# Reading the interface between a nanobody and a RelE/ParE toxin

The starting design is a 114-residue nanobody (VHH) against a type II toxin-antitoxin system RelE/ParE family toxin from Sphingomonas sp.

Target sequence: MKIVWTPVAEVDRDRIWMFLAEQSVVGADKVEARLHQRLESLRGVPRQGRPIAEGRRELSIPDIQLRVIYRIAPEENAVRILRLWSTRQNREGP

Starting nanobody: QVQLVESGGGLVQVGGSLRLSCVVSGSIDDGYRLGWYRQAPGKRREMVADIGSAGGAYYAGSVKGRFTISRDNAKKTSYLQMNNVKPEDTGVYYCRLLGASIYWGQGTQVTVSS

Computed backbone of the complex, before any changes:
């Protein structure tokens, strides 16, 4: 399956990277690379995230303190990334 | 295979302007970051600017207010507009793509002359 980012999720991603880059650009880059690596696993195993309301799923990536909200879109042969948020700044999410 | 090709480098006078371009070719998924780094002789490569897929731009303090990064996602291209250039801006400018891996271009020389 392909990975498709919604515009809102891309904004979330930019804001997280920029927040981390204020502390360390190298650290922000490592988080970005780890996020990419983790999302690649969704191509083969799209159901690995836990089901949540409204047909969405949540993938937790605790080593970089991120959660990914997504939906499987079989008609598009895609995993759609809906939201991305950091647990480092707020344990209760966006 | 992902490749990055920089262009637009050259000689520019102090206070002048120059625009760099970086074209991404090959197969890559959405959601990658594009950036510009530079390296002067005898110095470490440093970040100049970076732009996320949603257009959020980040700048090193030394170039903020003088340089502008932008991107055209349809053309898979990033741009670095360098205004009011200074001698310390001299160096090799590298395009960088950050996705699952980091990819670098071959670099383009920018030389600021007085």
């Amino acid at each position: 399956m392909k990975i498709v980012w919604t515009p809102v999720a891309e904004v979330d991603r930019d804001r997280i990277w920029m927040f981390l880059a204020e502390q360390s650009v190298v650290g922000a880059d490592k988080v970005e690379a780890r996020l990419h690596q983790r999302l690649e696993s969704l191509r083969g195993v799209p159901r690995q995230g836990r089901p949540i309301a409204e047909g969405r799923r949540e993938l937790s990536i605790p080593d970089i303190q991120l959660r990914v909200i997504y939906r499987i879109a079989p008609e598009e042969n895609a995993v759609r990334i809906l939201r991305l948020w950091s647990t480092r700044q707020n344990r209760e999410g966006p | 295979q992902v490749q990055l090709v920089e262009s637009g480098g050259g000689l520019v006078q102090v206070g002048g302007s120059l625009r760099l371009s970086c074209v991404v070719s090959g197969s890559i998924d959405d959601g990658y970051r594009l950036g510009w780094y530079r390296q002067a002789p005898g110095k470490r490569r440093e970040m100049v600017a970076d732009i996320g897929s949603a257009g959020g731009a980040y700048y090193a303090g030394s170039v903020k207010g003088r340089f502008t990064i932008s991107r055209d996602n349809a053309k898979k291209t990033s741009y670095l507009q360098m205004n009011n250039v200074k001698p310390e801006d001299t160096g090799v400018y590298y395009c960088r793509l950050l996705g699952a891996s980091i990819y670098w271009g071959q670099g383009t020389q920018v030389t600021v002359s007085s």

Numbering is sequential along each chain, with no antibody scheme. All structures and binding effects here come from computer modelling rather than measurement.

The nanobody sits against a largely helical face of the toxin. In CDR1, D29 and R33 form salt bridges with target R43 and D14. The CDR2 backbone from S53 to G56 hydrogen-bonds to that same D14, while D50, Y58, R33 and framework M47 surround target W17. In CDR3, R96 pairs with the target's own D29, and L98 and A100 rest along the same target helix.

## Candidate 1: A54P and G99N

With A54P and G99N, predicted binding is essentially unchanged, so neither is kept. In CDR2, proline preserves alanine's contact with target E10 and V11, but has no backbone NH to donate to target D14. Binder G55 loses its bond to D14 too. In CDR3, asparagine settles against target H36, which glycine only grazed. New hydrogen bonds from binder Y37 to target D29 and binder A100 to target Q37 may offset the losses.

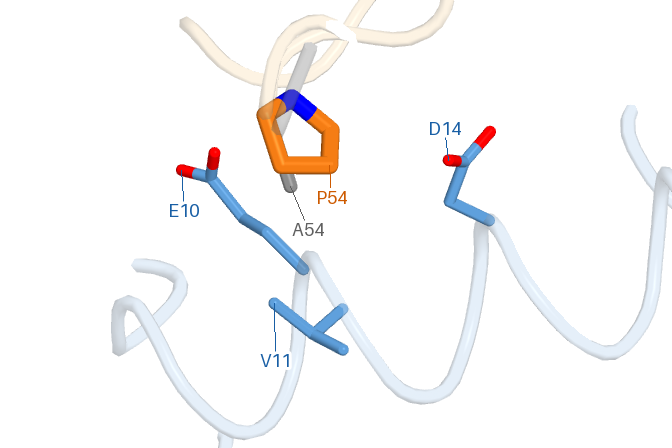
A54P beside target E10, V11 and D14, with the old side chain gray, the new one orange and target residues blue. These views use one predicted model apiece and draw its polar contacts as dashes; the text follows the consensus of the predictions, so the two can differ.

## Candidate 2: G99P

The modelled grip of the G99P variant loosens, and it is dropped. Glycine brushes target E32, A33 and H36, whereas proline brushes only H36, and binder G31 loses its backbone bond to that histidine. Other candidates lose this bond harmlessly, so the contacts offer little explanation.

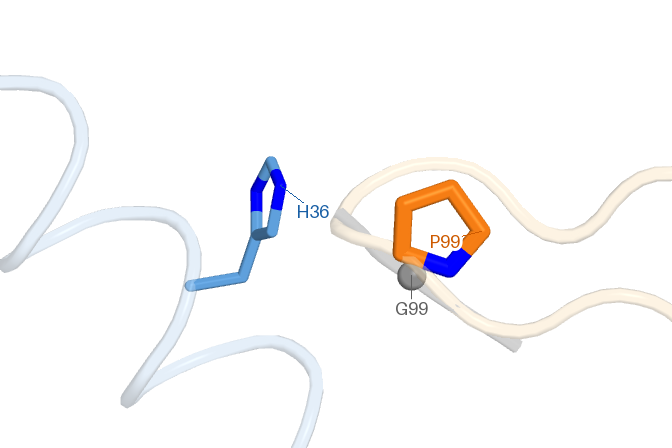
G99P near target H36.

## Candidate 3: R33G and Y58M

Where R33G and Y58M are made, predicted affinity falls sharply, and both are discarded. No reliable pose emerges. Glycine removes the side chain that paired with target D14 and lay against W17 and E32, while methionine replaces the ring covering target W17 and A21. Stripping both neighbours of the tryptophan plausibly costs too much, though their shares cannot be separated.

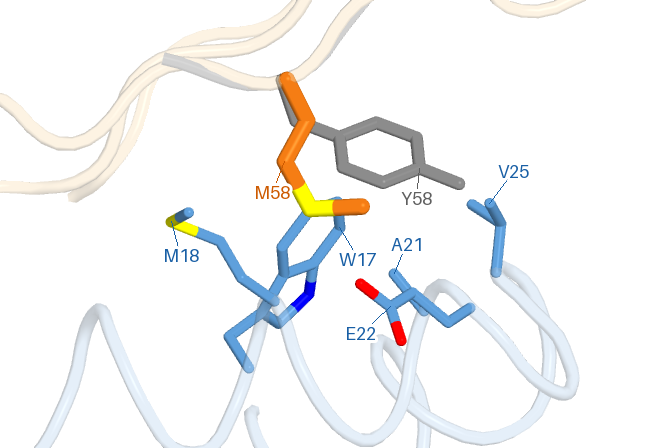
Y58M laid onto the earlier design's pose, with target W17, M18, A21, E22 and V25.

## Candidate 4: G55Q and A100M

For G55Q with A100M, computed binding holds about level, and the running best stands. Glutamine keeps the CDR2 backbone bond to target D14, which needs no particular side chain. In CDR3, methionine retains alanine's contact with target H36 and extends to E40, without evident benefit.

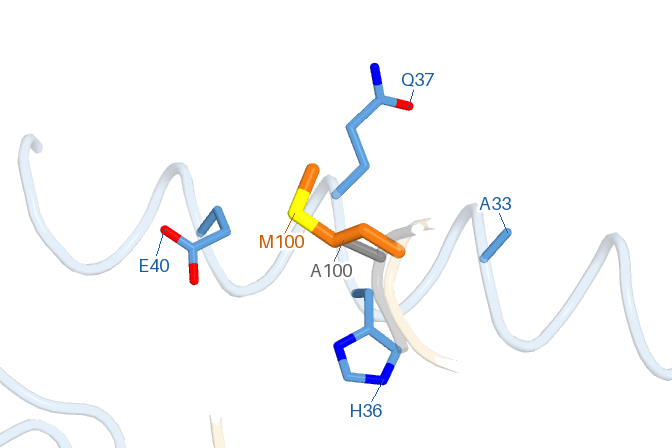
A100M alongside target A33, H36, Q37 and E40.

## Candidate 5: D29G

The predicted grip of the D29G variant neither tightens nor loosens, so it is not adopted. The binder's aspartate pairs with target R43 but also lies near the negative E40. Glycine makes no lasting contact, so attraction and repulsion may have been roughly cancelling.

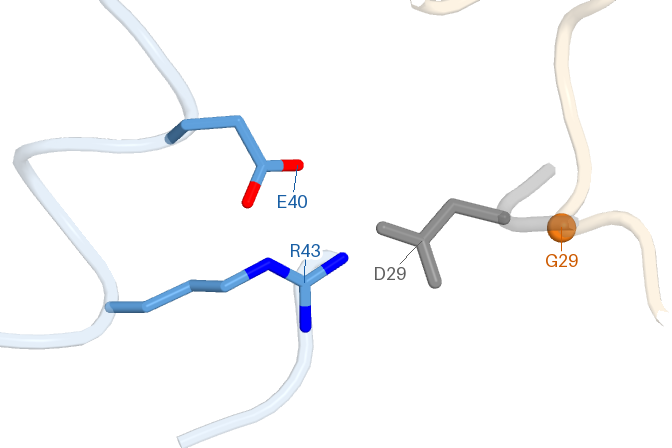
Binder D29G near target E40 and R43.

## Candidate 6: D29S

Where D29S is made, modelled affinity is preserved, and the aspartate stays. Serine likewise gives up both the salt bridge to target R43 and the repulsion from E40. Two neutral replacements now suggest that this CDR1 charge contributes little overall.

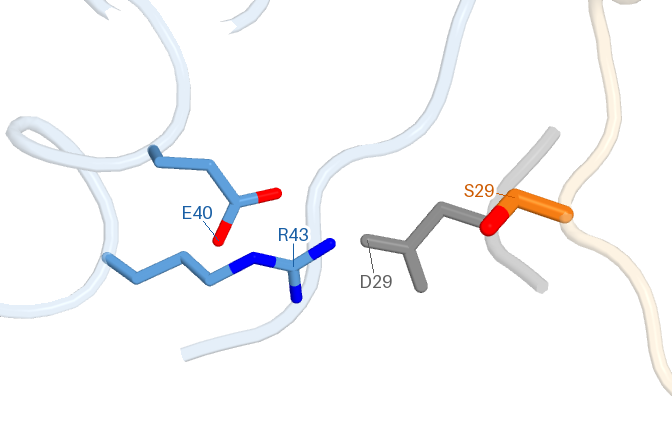
Binder D29S near target E40 and R43.

## Candidate 7: Y58F

With Y58F, predicted binding improves, making this the running best. The CDR2 tyrosine touches target W17 and A21 and hydrogen-bonds to the A21 backbone. Phenylalanine gives up that bond but adds contact with target M18 and E22, while binder M47 leaves target V25. Without its hydroxyl, the ring may sit better on this mostly nonpolar patch.

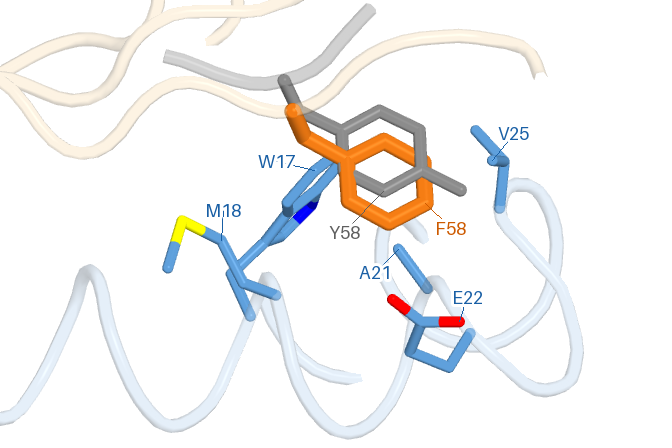
Y58F among target W17, M18, A21, E22 and V25.

## Candidate 8: R33K

The computed grip of the R33K variant loosens, so arginine remains. Lysine still touches target W17 but misses the salt bridge to D14, and binder S53 loses its backbone bond there. The same charge is apparently no substitute for arginine's reach and flat guanidinium group in this setting.

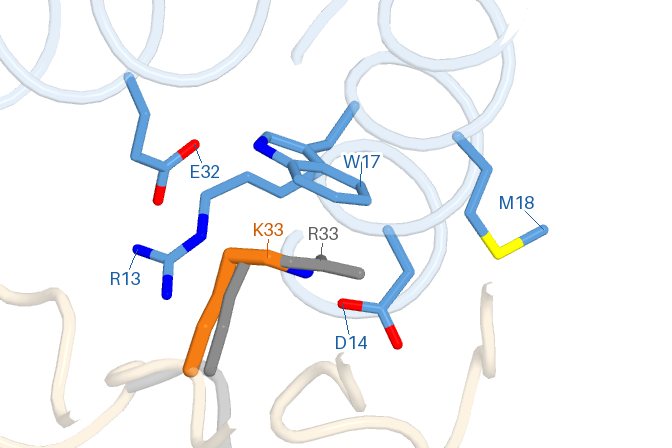
R33K with target R13, D14, W17, M18 and E32.

## Candidate 9: A54K and L98P

Where A54K and L98P are made, predicted affinity drops steeply, and the pair is rejected. The model finds no dependable pose. Alanine had nestled against target E10, V11 and D14, and leucine against target D29 and E32. Lysine may be too bulky despite the acidic surroundings, or proline may distort CDR3.

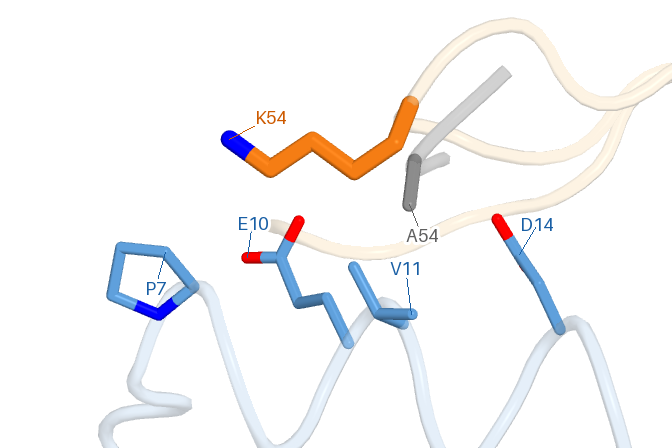
A54K beside target P7, E10, V11 and D14.

## Candidate 10: R33L and S53D

For R33L with S53D, modelled binding deteriorates badly, and neither goes forward. The pose is too uncertain to read. Leucine cannot reproduce arginine's salt bridge to target D14, and aspartate puts a negative charge where serine bonded to target E10 and D14. Repulsion is a reasonable suspect, but neither mutation is tested alone.

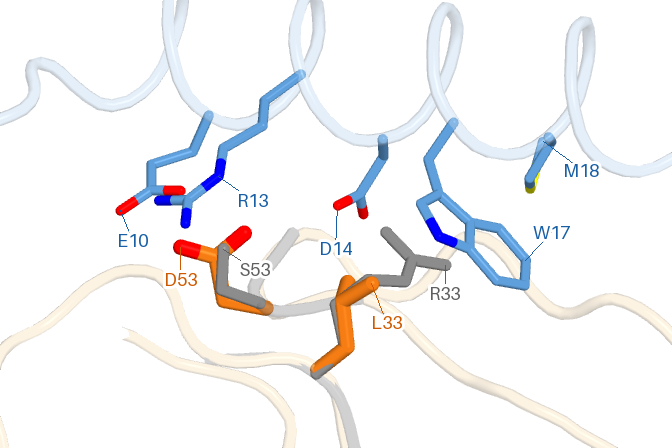
R33L and S53D laid onto the earlier design's pose, with target E10, R13, D14, W17 and M18.

## Candidate 11: G31Y and I102E

The predicted grip of the G31Y, I102E variant tightens, and both join the running best. In CDR1, glycine offered only a backbone bond to target R13. Tyrosine lies against target W5, E10 and R13 and hydrogen-bonds to D14, although binder S53 loses its bond to E10. CDR3 position 102 has no persistent target contact before or after, so the ring is the likelier contributor, though that is not isolated.

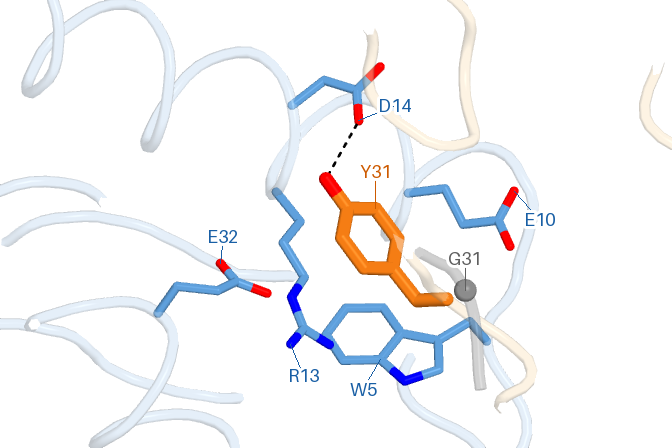
G31Y among target W5, E10, R13, D14 and E32.

## Candidate 12: F58Y and G99P

Where F58Y and G99P are made, computed affinity is about the same, so the running best is retained. Tyrosine regains its bond to the target A21 backbone and trades M18 and E22 for V25. Proline now rests on target E32 and H36, where glycine skimmed H36. Both residues fared worse than their alternatives earlier, so their effects seem to depend on context.

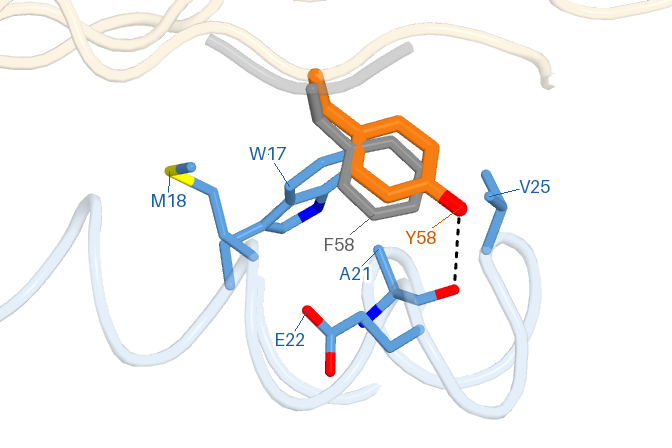
F58Y with target W17, M18, A21, E22 and V25.

## Candidate 13: A54L

With A54L, predicted binding deteriorates sharply, and alanine stays. Leucine keeps contact with target E10 but loses V11, and the backbone bonds from binder positions 53 through 56 to target D14 all disappear. The branched side chain probably pushes the loop away. That fits the earlier candidates containing compact proline, which is tolerated, and long lysine, which is not.

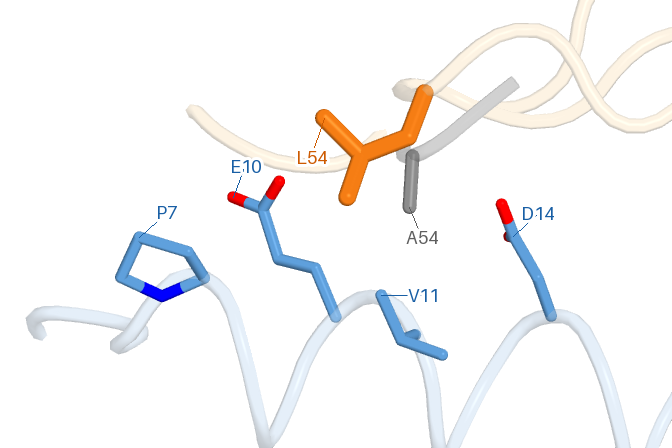
A54L beside target P7, E10, V11 and D14.

## Candidate 14: D50I and G55Y

The modelled grip of the D50I, G55Y variant loosens greatly, and it is set aside. Locally, CDR2 looks similar: position 50 still touches target W17, and position 55 keeps its backbone bond to target D14. However, binder R33 switches from D14 to target E32 and approaches the positive R13, while binder L98 leaves target D29. That rearrangement may be the cost, and either mutation could cause it.

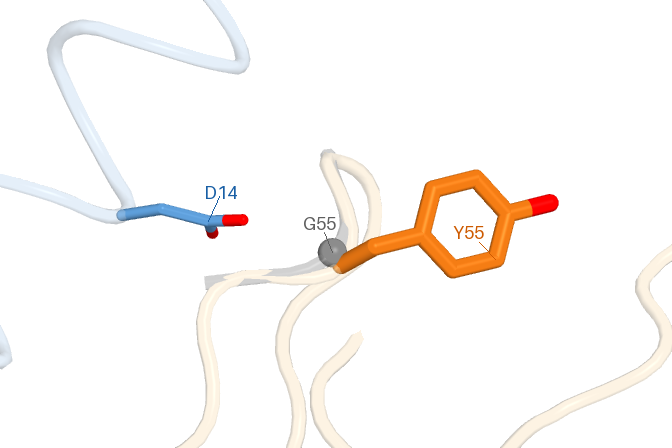
G55Y next to target D14.

## Candidate 15: Y31Q and G52S

Where Y31Q and G52S are made, predicted affinity plunges, so both are dropped. Glutamine bonds to the target I3 backbone and, through its own backbone, to R13, but loses the ring's packing and its bond to D14. In CDR2, serine hydrogen-bonds to target D14, which glycine hardly reached, while binder S53 and A54 lose their backbone bonds to it. The new polar contacts seem a poor exchange.

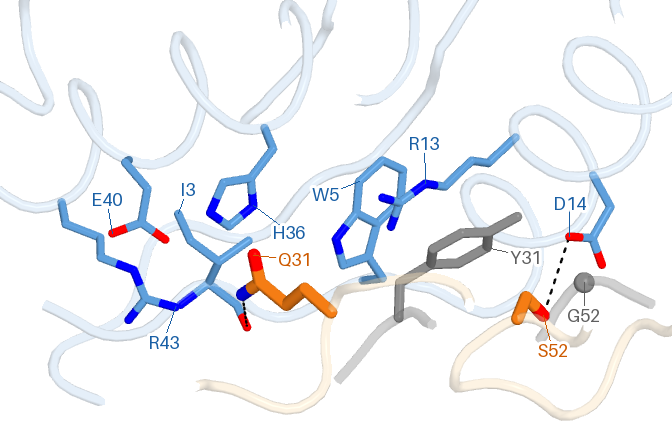
Y31Q and G52S with target I3, W5, R13, D14, H36, E40 and R43.

## Candidate 16: G55K and A100L

For G55K with A100L, computed binding barely moves, and the running best stands. Lysine keeps the backbone bond to target D14 without adding a salt bridge. Leucine touches target E40 in place of alanine's H36. As in candidate 4, longer flexible side chains appear acceptable here but unrewarded.

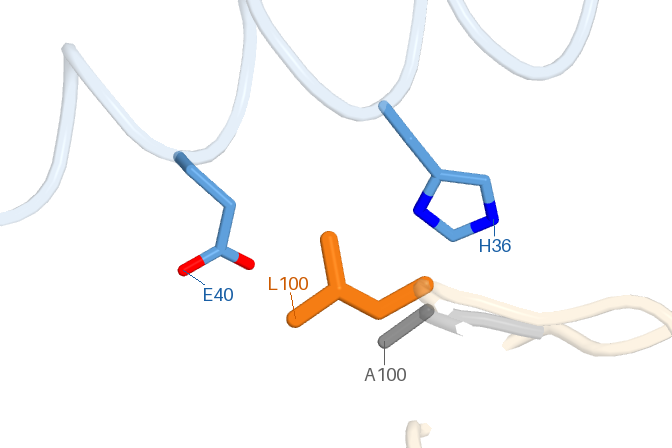
A100L near target H36 and E40.

## Candidate 17: R33I and D50W

The predicted grip of the R33I, D50W variant tightens, and it becomes the running best. Isoleucine gives up the salt bridge to target D14 but touches W17 and E32. Tryptophan expands aspartate's contact with target W17 to include V25, A28 and D29, and binder D30 gains a bond to the target W5 backbone. Broader nonpolar packing plausibly outweighs the lost charge pair, which may explain why earlier candidates lacking both R33 and this tryptophan fare differently. The credit belongs to the pair.

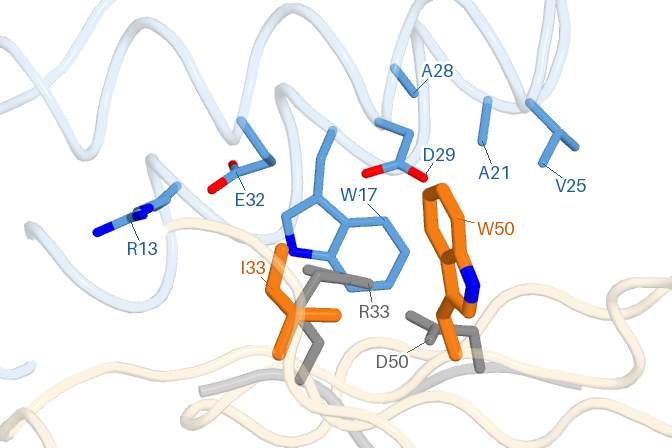
D50W and R33I with target R13, W17, A21, V25, A28, D29 and E32.

## Candidate 18: I33V

Where I33V is made, modelled affinity is preserved, and isoleucine is kept. The shorter valine loses target E32 but still meets W17, suggesting that the E32 contact is dispensable.

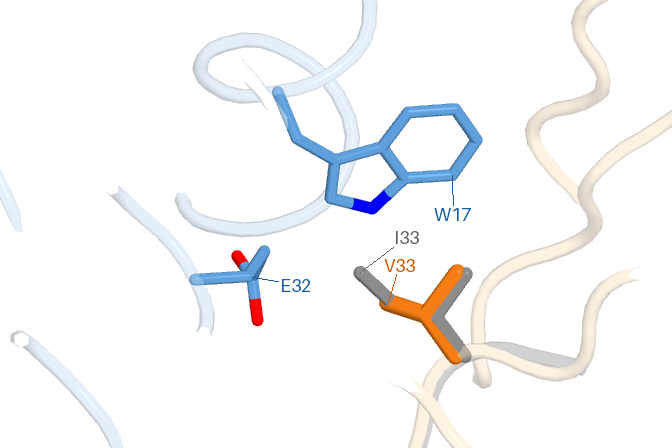
I33V beside target W17 and E32.

## What this target wants from a binder

The overall best is candidate 17, carrying G31Y, R33I, D50W, Y58F and I102E. It has a confidently modelled interface and is predicted to bind far better than the start.

Final nanobody: QVQLVESGGGLVQVGGSLRLSCVVSGSIDDYYILGWYRQAPGKRREMVAWIGSAGGAFYAGSVKGRFTISRDNAKKTSYLQMNNVKPEDTGVYYCRLLGASEYWGQGTQVTVSS

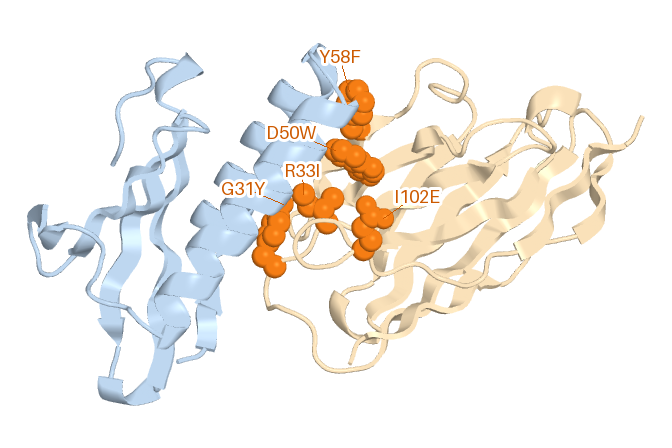
The whole final complex, with the target pale blue, the binder pale orange and side chains that differ from the start as orange spheres.

The predictions favor nonpolar cover around target W17: tryptophan at binder position 50, together with isoleucine or valine at 33, and an aromatic ring at 58, where phenylalanine's advantage depends on context. They also favor tyrosine at binder 31, lying against target W5, E10 and R13 with its hydroxyl available to D14.

Target D14 is the main polar anchor, held by the binder's CDR2 backbone at positions 54 to 56. A compact residue at 54 appears to protect that arrangement. Binder positions 29 and 100 are more forgiving, and 55 accepts glutamine or lysine in the pairs tried.

The predictions argue against bulk at binder 54 and against replacing R33 without added packing nearby. On evidence from paired mutations only, they also discourage an acid at 53, proline at 98, isoleucine at 50 with tyrosine at 55, serine at 52, and removing the ring at 31 or 58.